# Mutating a nanobody against adenylate kinase

The target is an adenylate kinase from Gammaproteobacteria.

Target sequence: MKEIYFISGIHGVGKGTLCHQLNAELGLPIYSCSDLIKQNSGYIENSKIVTTAERNQEALIQGLRKINEKRFLLDGHFCLIGKEKGIIELDYDVFDAIAPVAVINVVCEPSVIHERLLNRDGNAINVDKLELLQLKETARAKEYCEINSISLYDYQSSNPIDLLVKILS

The site centres on a helical stretch from D128 to E146, where the nonpolar L132, L133, L135 and A139 lie among charged residues. Strand residues K85, G86, I87 and E89 sit alongside.

Starting nanobody: QVQLVESGGGLVQAGGSLRLSCAASGFEVSDSFVAWFRRAPGKEREFVAAIFDERGFTFYTDSVKGRFTISRDHAKNTVSLQMNSLRPEDTAVYYCATLLLKKNKIYWGQGTRVTVSA

Residues are numbered sequentially along each chain, not by an antibody scheme. All structures and outcomes here are computed rather than measured. The starting nanobody is the current lead until a variant comes out ahead of it.

## Trial 1: L101V

Problem: The binder's L101, in CDR3, rests against target I87 and E89. What does the shorter side chain of L101V do?

Solution: Predicted affinity is about the same, so the current lead stays. Valine keeps I87 but no longer reaches E89, suggesting that leucine's contact with this glutamate contributes little.

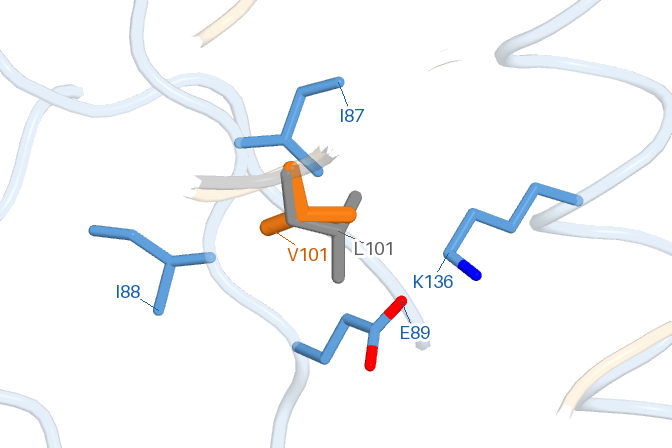
L101V near target I87, E89 and K136, with the old side chain gray, the new one orange and target residues blue. The close-ups each come from a single predicted structure, whose polar contacts are dashed; the text follows the consensus of the predictions, so the two can differ.

## Trial 2: F33Y, F57R, N104T

Problem: F33 in CDR1 touches target L132, L135 and K136, and F57 in CDR2 touches K142, E143 and E146. N104 in CDR3 hydrogen-bonds to target K129 and the backbone of E84 and K85. How do F33Y, F57R and N104T fare together?

Solution: The variant is far less likely to bind, by the model, and has no reliable placement. Making both phenylalanines more polar may spoil their packing, but the mutations cannot be judged separately.

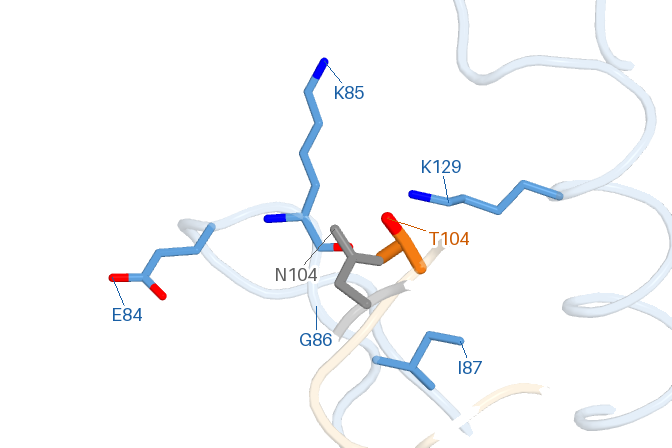
N104T, laid onto the earlier design's pose, near target E84, K85 and K129.

## Trial 3: F33W, R55P, F59L

Problem: Binder F33 lies against target L132, L135 and K136, while R55 and F59 in CDR2 touch target I147 and K142, respectively. What follows from F33W, R55P and F59L?

Solution: The predicted effect is strongly negative, and the model cannot settle on a complex. Tryptophan could crowd the helix, or proline could distort CDR2, though no contacts are available to check either idea.

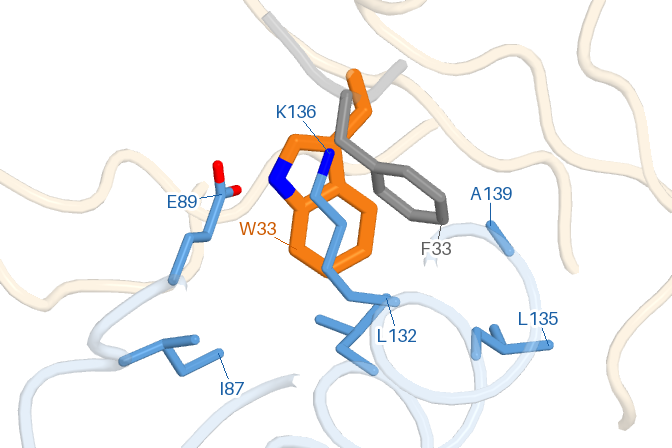
F33W near target L132, L135 and K136.

## Trial 4: L99W

Problem: L99 in CDR3 sits on a nonpolar patch formed by target I87, L132 and L133. How does the bulk of L99W affect the design?

Solution: It comes out roughly level in the prediction and is not carried forward. Tryptophan keeps the patch and adds target I81 and K129, while binder N104 loses touch with G86. There appears to be room here, but little reward for filling it.

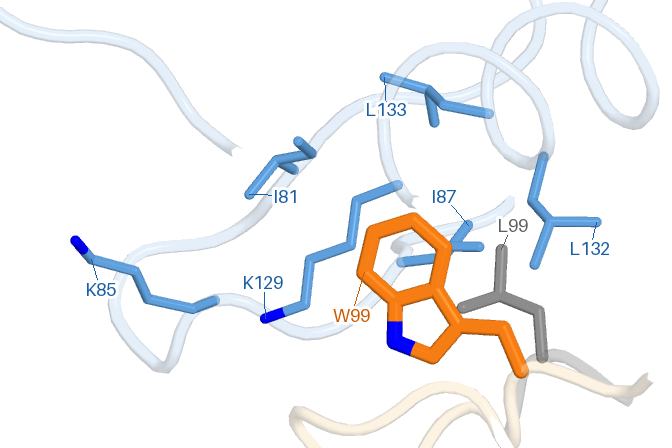
L99W among target I81, I87, K129, L132 and L133.

## Trial 5: N104G

Problem: Binder N104 lies against target K85 and G86, hydrogen-bonding to K129 and the backbone of E84 and K85. What happens when N104G removes its side chain?

Solution: Predicted affinity is much higher, and this variant becomes the current lead. Glycine keeps only a backbone hydrogen bond to K129. Elsewhere, binder D53 gains a salt bridge to target K136, and framework residues F37 and F47 reach D128 and E131, respectively. A small, flexible residue may let the whole nanobody settle better against the helix.

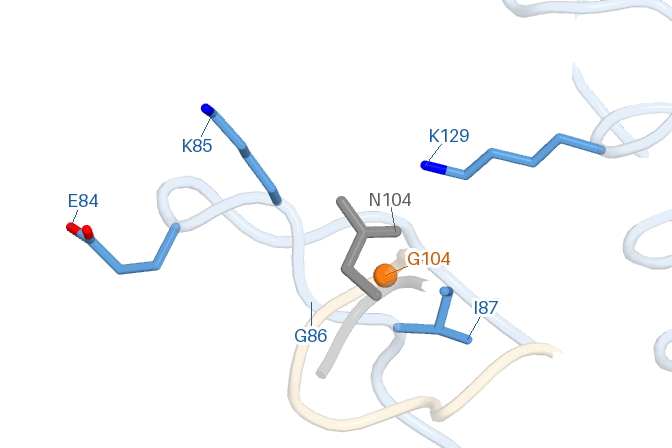
N104G beside target E84, K85, G86 and K129.

## Trial 6: L101N

Problem: Binder L101 now touches target I87 and E89, with a hydrogen bond between its backbone and that of I87. What does the polar amide of L101N do?

Solution: The variant comes out behind in the prediction. Asparagine keeps those contacts and adds hydrogen bonds to target E89 and K136, but binder F33 shifts from L132 to L135. In this setting, the new bonds may not repay the altered packing and the cost of shedding water.

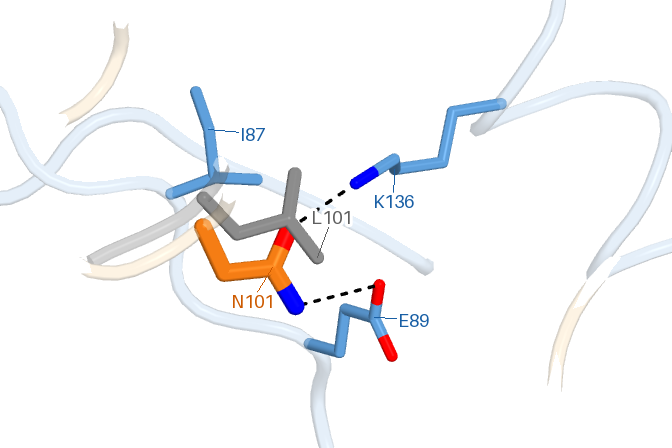
L101N with target I87, E89 and K136.

## Trial 7: E54I, K103D, G104L

Problem: E54 in CDR2 forms a salt bridge with target K136 and touches A139, R140 and E143. In CDR3, K103 only grazes target K85 and G86, and the G104 backbone bonds to K129. What comes of E54I, K103D and G104L?

Solution: The combination is computed to be very unfavorable. I54 makes no lasting contact, D103 stays marginal, and L104 adds contacts with target I81, K85 and I87. Restoring a side chain at 104 may undo glycine's benefit, although the other mutations could also contribute.

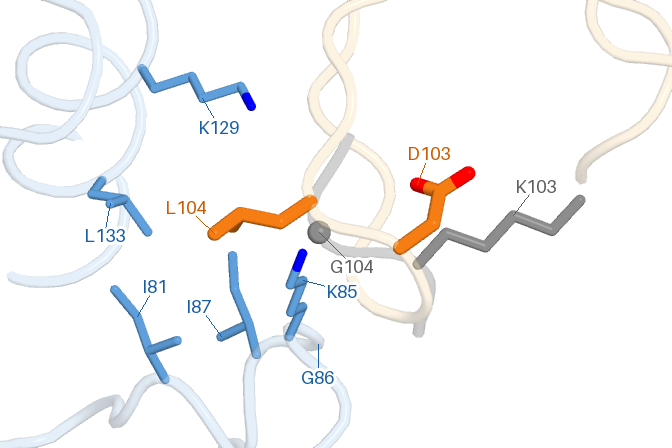
G104L and K103D near target I81, K85, I87 and K129.

## Trial 8: E54Y, F57N, G104E

Problem: Binder E54 pairs with target K136, F57 spans A139, K142, E143 and E146, and G104 bonds to K129. Where do E54Y, F57N and G104E leave the design?

Solution: It falls far behind in the prediction, with no trustworthy binding geometry. Losing the broad ring at 57 and the glycine at 104 are both plausible causes, but neither is isolated.

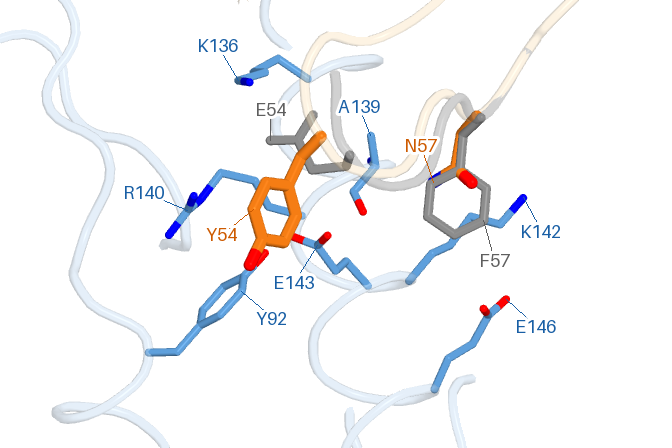
E54Y and F57N, laid onto the earlier design's pose, near target K136, K142 and E143.

## Trial 9: F57I

Problem: The ring of binder F57 covers target A139, K142, E143 and E146. How does F57I, nonpolar but branched, compare?

Solution: Predicted affinity is lower. Isoleucine touches only E143, and binder E54 loses its salt bridge to K136, though R55 gains one to E143. A flat ring probably covers the alanine and the carbon stems of these charged side chains better than a compact group can.

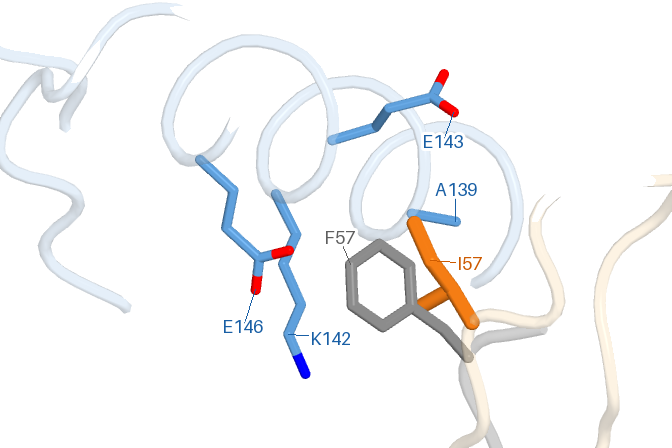
F57I against target A139, K142, E143 and E146.

## Trial 10: F52W, F59L, L99V

Problem: In CDR2, F52 touches target L135, K136 and A139, and F59 now touches L135, T138 and A139. Binder L99 meets I87, K129, L132 and L133. What is the effect of resizing them with F52W, F59L and L99V?

Solution: By the model, binding becomes much less likely, and the nanobody's position is uncertain. All three residues remain hydrophobic, which suggests that shape matters as well as chemistry.

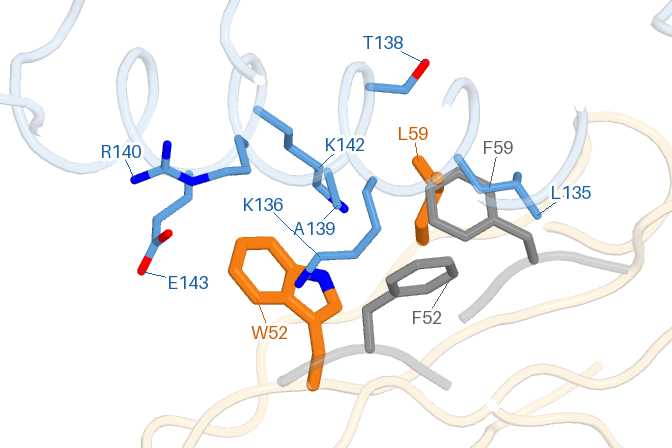
F52W and F59L near target L135, K136, T138 and A139.

## Trial 11: F33D

Problem: Binder F33 contacts target L132 and K136. What happens when F33D puts a negative charge there?

Solution: The predicted effect is large and negative. Aspartate forms a salt bridge with K136, but loses L132 and sits near the like charge of target E89. The ion pair apparently cannot offset that repulsion and the lost nonpolar cover.

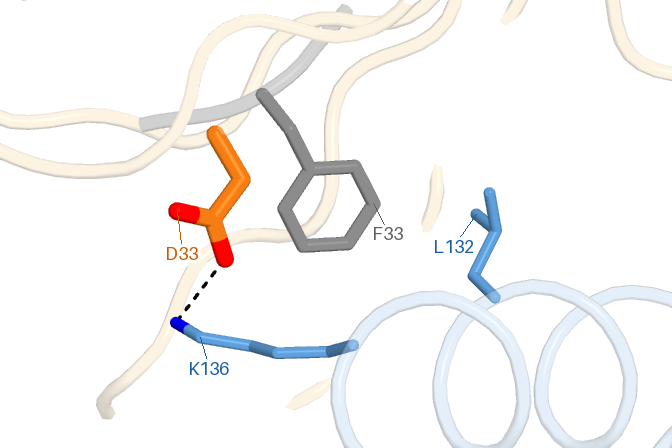
F33D beside target L132 and K136.

## Trial 12: F52Y

Problem: Binder F52 rests on target L135, K136 and A139. What does the added hydroxyl of F52Y do?

Solution: Predicted affinity drops sharply. Tyrosine hydrogen-bonds to target E89 and R140 and leaves L135 and A139, while binder F33 loses L132. The hydroxyl seems to draw the ring toward charged partners, disturbing the nonpolar packing nearby.

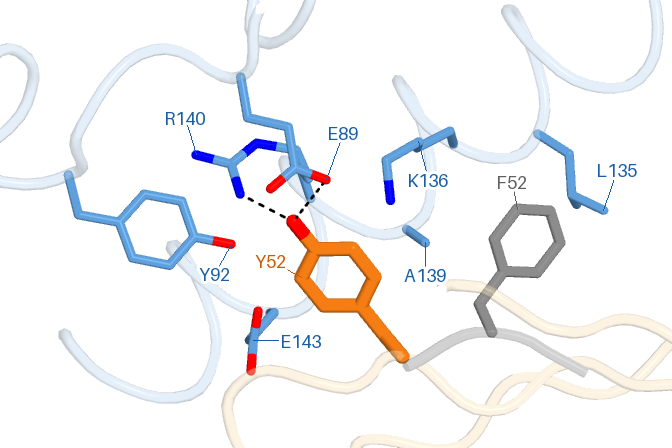
F52Y among target E89, L135, K136, A139 and R140.

## Trial 13: F33I, E54Y, L101W

Problem: Binder F33 touches target L132 and K136, E54 pairs with K136, and L101 meets I87 and E89. How do F33I, E54Y and L101W perform?

Solution: Together they are computed to be unfavorable. I33 keeps only L132, Y54 trades the salt bridge for a hydrogen bond to target E143, and W101 lies against I87 and K136. Reduced cover from position 33 may contribute, but the mutations' effects cannot be separated.

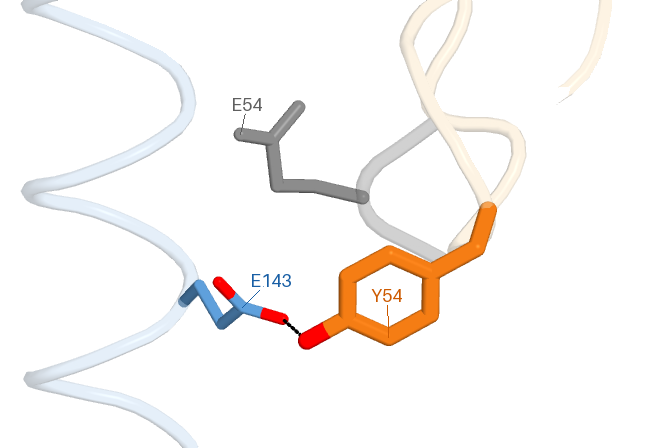
E54Y beside target E143, with the old binder laid onto the new pose.

## Trial 14: F52Y, E54D, F57Y

Problem: Binder F52 touches target L135, K136 and A139, E54 pairs with K136, and F57 covers the helix from A139 to E146. What results from the chemically conservative F52Y, E54D and F57Y?

Solution: The variant trails the current lead by a wide margin in the prediction, and no dependable complex emerges. F52Y was very costly alone and could account for this, leaving the other mutations' roles unknown.

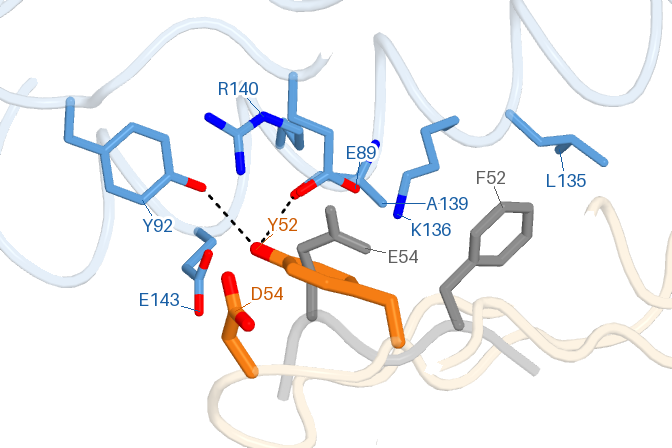
F52Y and E54D near target E89, K136, R140 and E143.

## Trial 15: F52Y, F57Y, F59R

Problem: Binder F52, F57 and F59 surround target A139, with F52 and F59 also touching L135. How does the design respond to F52Y, F57Y and F59R?

Solution: It is far less likely to bind, by the model, which finds no convincing arrangement. Hydroxyls and a charge probably suit this nonpolar patch poorly, though F52Y may again be explanation enough.

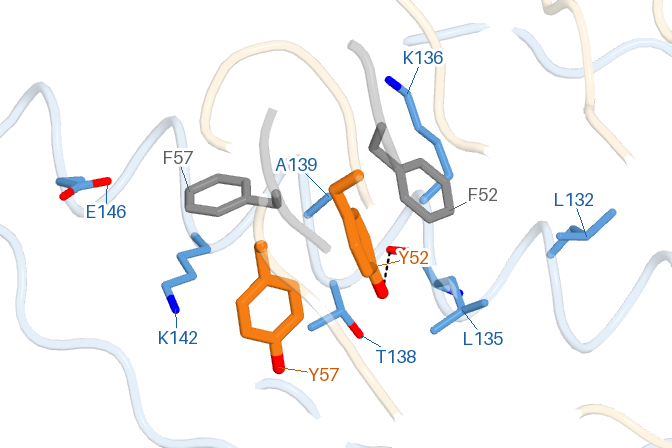
F52Y and F57Y near target L135, A139, K142 and E146.

## Trial 16: F52Q

Problem: Binder F52 presents a rigid ring to target L135, K136 and A139. What if F52Q offers a flexible amide instead?

Solution: The mutation is computed to be highly unfavorable. Glutamine keeps A139 and hydrogen-bonds to target K136 and E143. As with tyrosine, a polar group here may cost more to pull from water than its new bonds return.

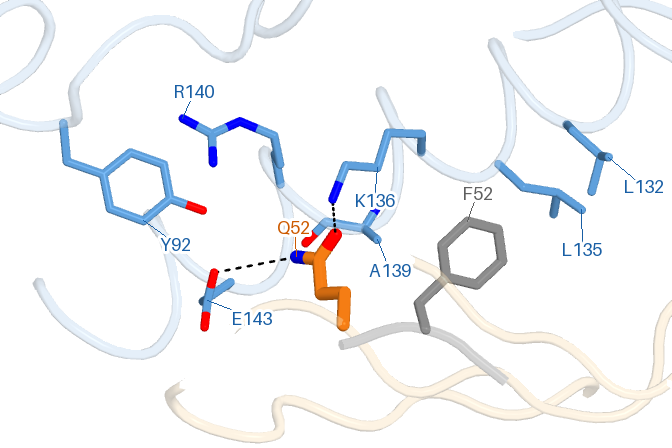
F52Q among target L135, K136, A139 and E143.

## Trial 17: R55K, F57L, L99A

Problem: Binder R55 now touches target E143 and forms a salt bridge with E146. F57 covers the helix from A139 to E146, and L99 meets I87, K129, L132 and L133. What do the smaller side chains of R55K, F57L and L99A do?

Solution: Predicted affinity is far lower, and the binding geometry is unresolved. Trimming 57 and 99 may thin the packing at both ends of the site, but no single mutation can be blamed.

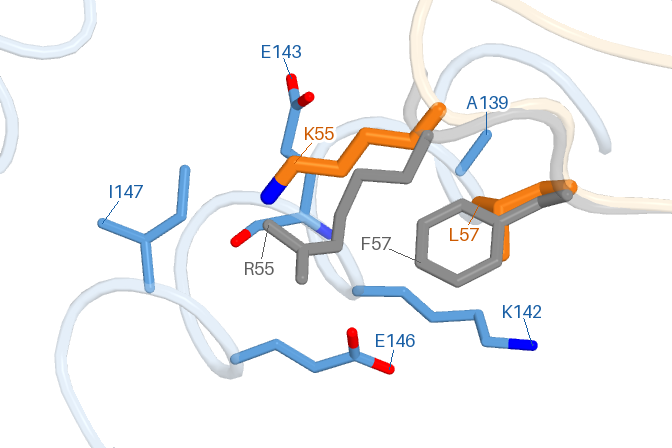
F57L and R55K, laid onto the earlier design's pose, near target K142, E143 and E146.

## Trial 18: V34M, F52V, L101N

Problem: V34 in CDR1 has no stable contact with the target. Binder F52 touches L135, K136 and A139, and L101 touches I87 and E89. What is the outcome of V34M, F52V and L101N?

Solution: The variant comes out ahead in the prediction and becomes the current lead. M34 stays off the interface, V52 touches only A139, and N101 hydrogen-bonds to E89 and K136. Binder F33 gains target L135 while keeping L132, and F47 gains L132. R55 forms a salt bridge to E143, while E54 loses its own to K136.

L101N was unfavorable alone, so the gain seems to depend on V34M, F52V or both. Perhaps a smaller, still nonpolar residue at 52 lets the asparagine bond without displacing F33.

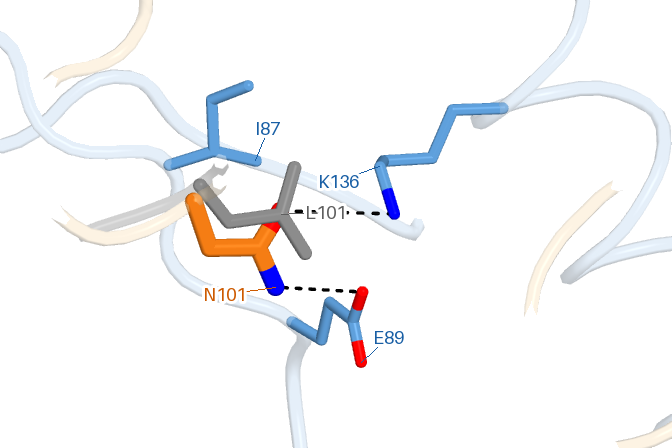
L101N beside target I87, E89 and K136.

## The best design

The design from trial 18 is the best overall. It carries V34M, F52V, L101N and N104G, and its predicted affinity is far higher than the starting nanobody's, with a confidently modelled interface.

Final sequence: QVQLVESGGGLVQAGGSLRLSCAASGFEVSDSFMAWFRRAPGKEREFVAAIVDERGFTFYTDSVKGRFTISRDHAKNTVSLQMNSLRPEDTAVYYCATLLNKKGKIYWGQGTRVTVSA

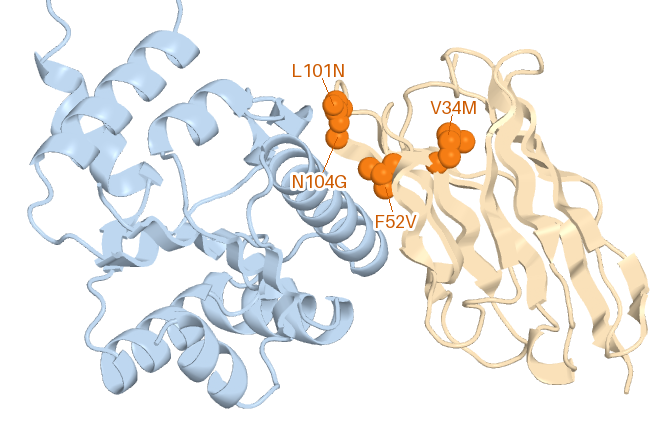
The final complex, with the target pale blue, the binder pale orange and the side chains that differ from the start as orange spheres.

## What this target wants from a binder

The predictions favor nonpolar cover over target I87, L132, L135 and A139, supplied by binder F33, F57, F59, L99 and I106 together with framework F37 and F47. Phenylalanine fares best among the residues tried at 33 and 57. Position 52 appears to want a nonpolar side chain, though not necessarily a ring, and 99 tolerates tryptophan without gain. Glycine at 104 gives the clearest predicted benefit of any single mutation.

Around this core, the favored design forms salt bridges from binder R45, D53 and R55 to target D128, K136 and E143, respectively. Position 101 pairs its backbone with target I87, and asparagine there is favored only alongside V34M and F52V.

The predictions argue against aspartate at 33, polar groups at 52, removing the ring at 57 and, less certainly, restoring bulk at 104. On this surface, an added hydrogen bond or salt bridge does not by itself raise predicted affinity when it replaces a well-placed nonpolar side chain.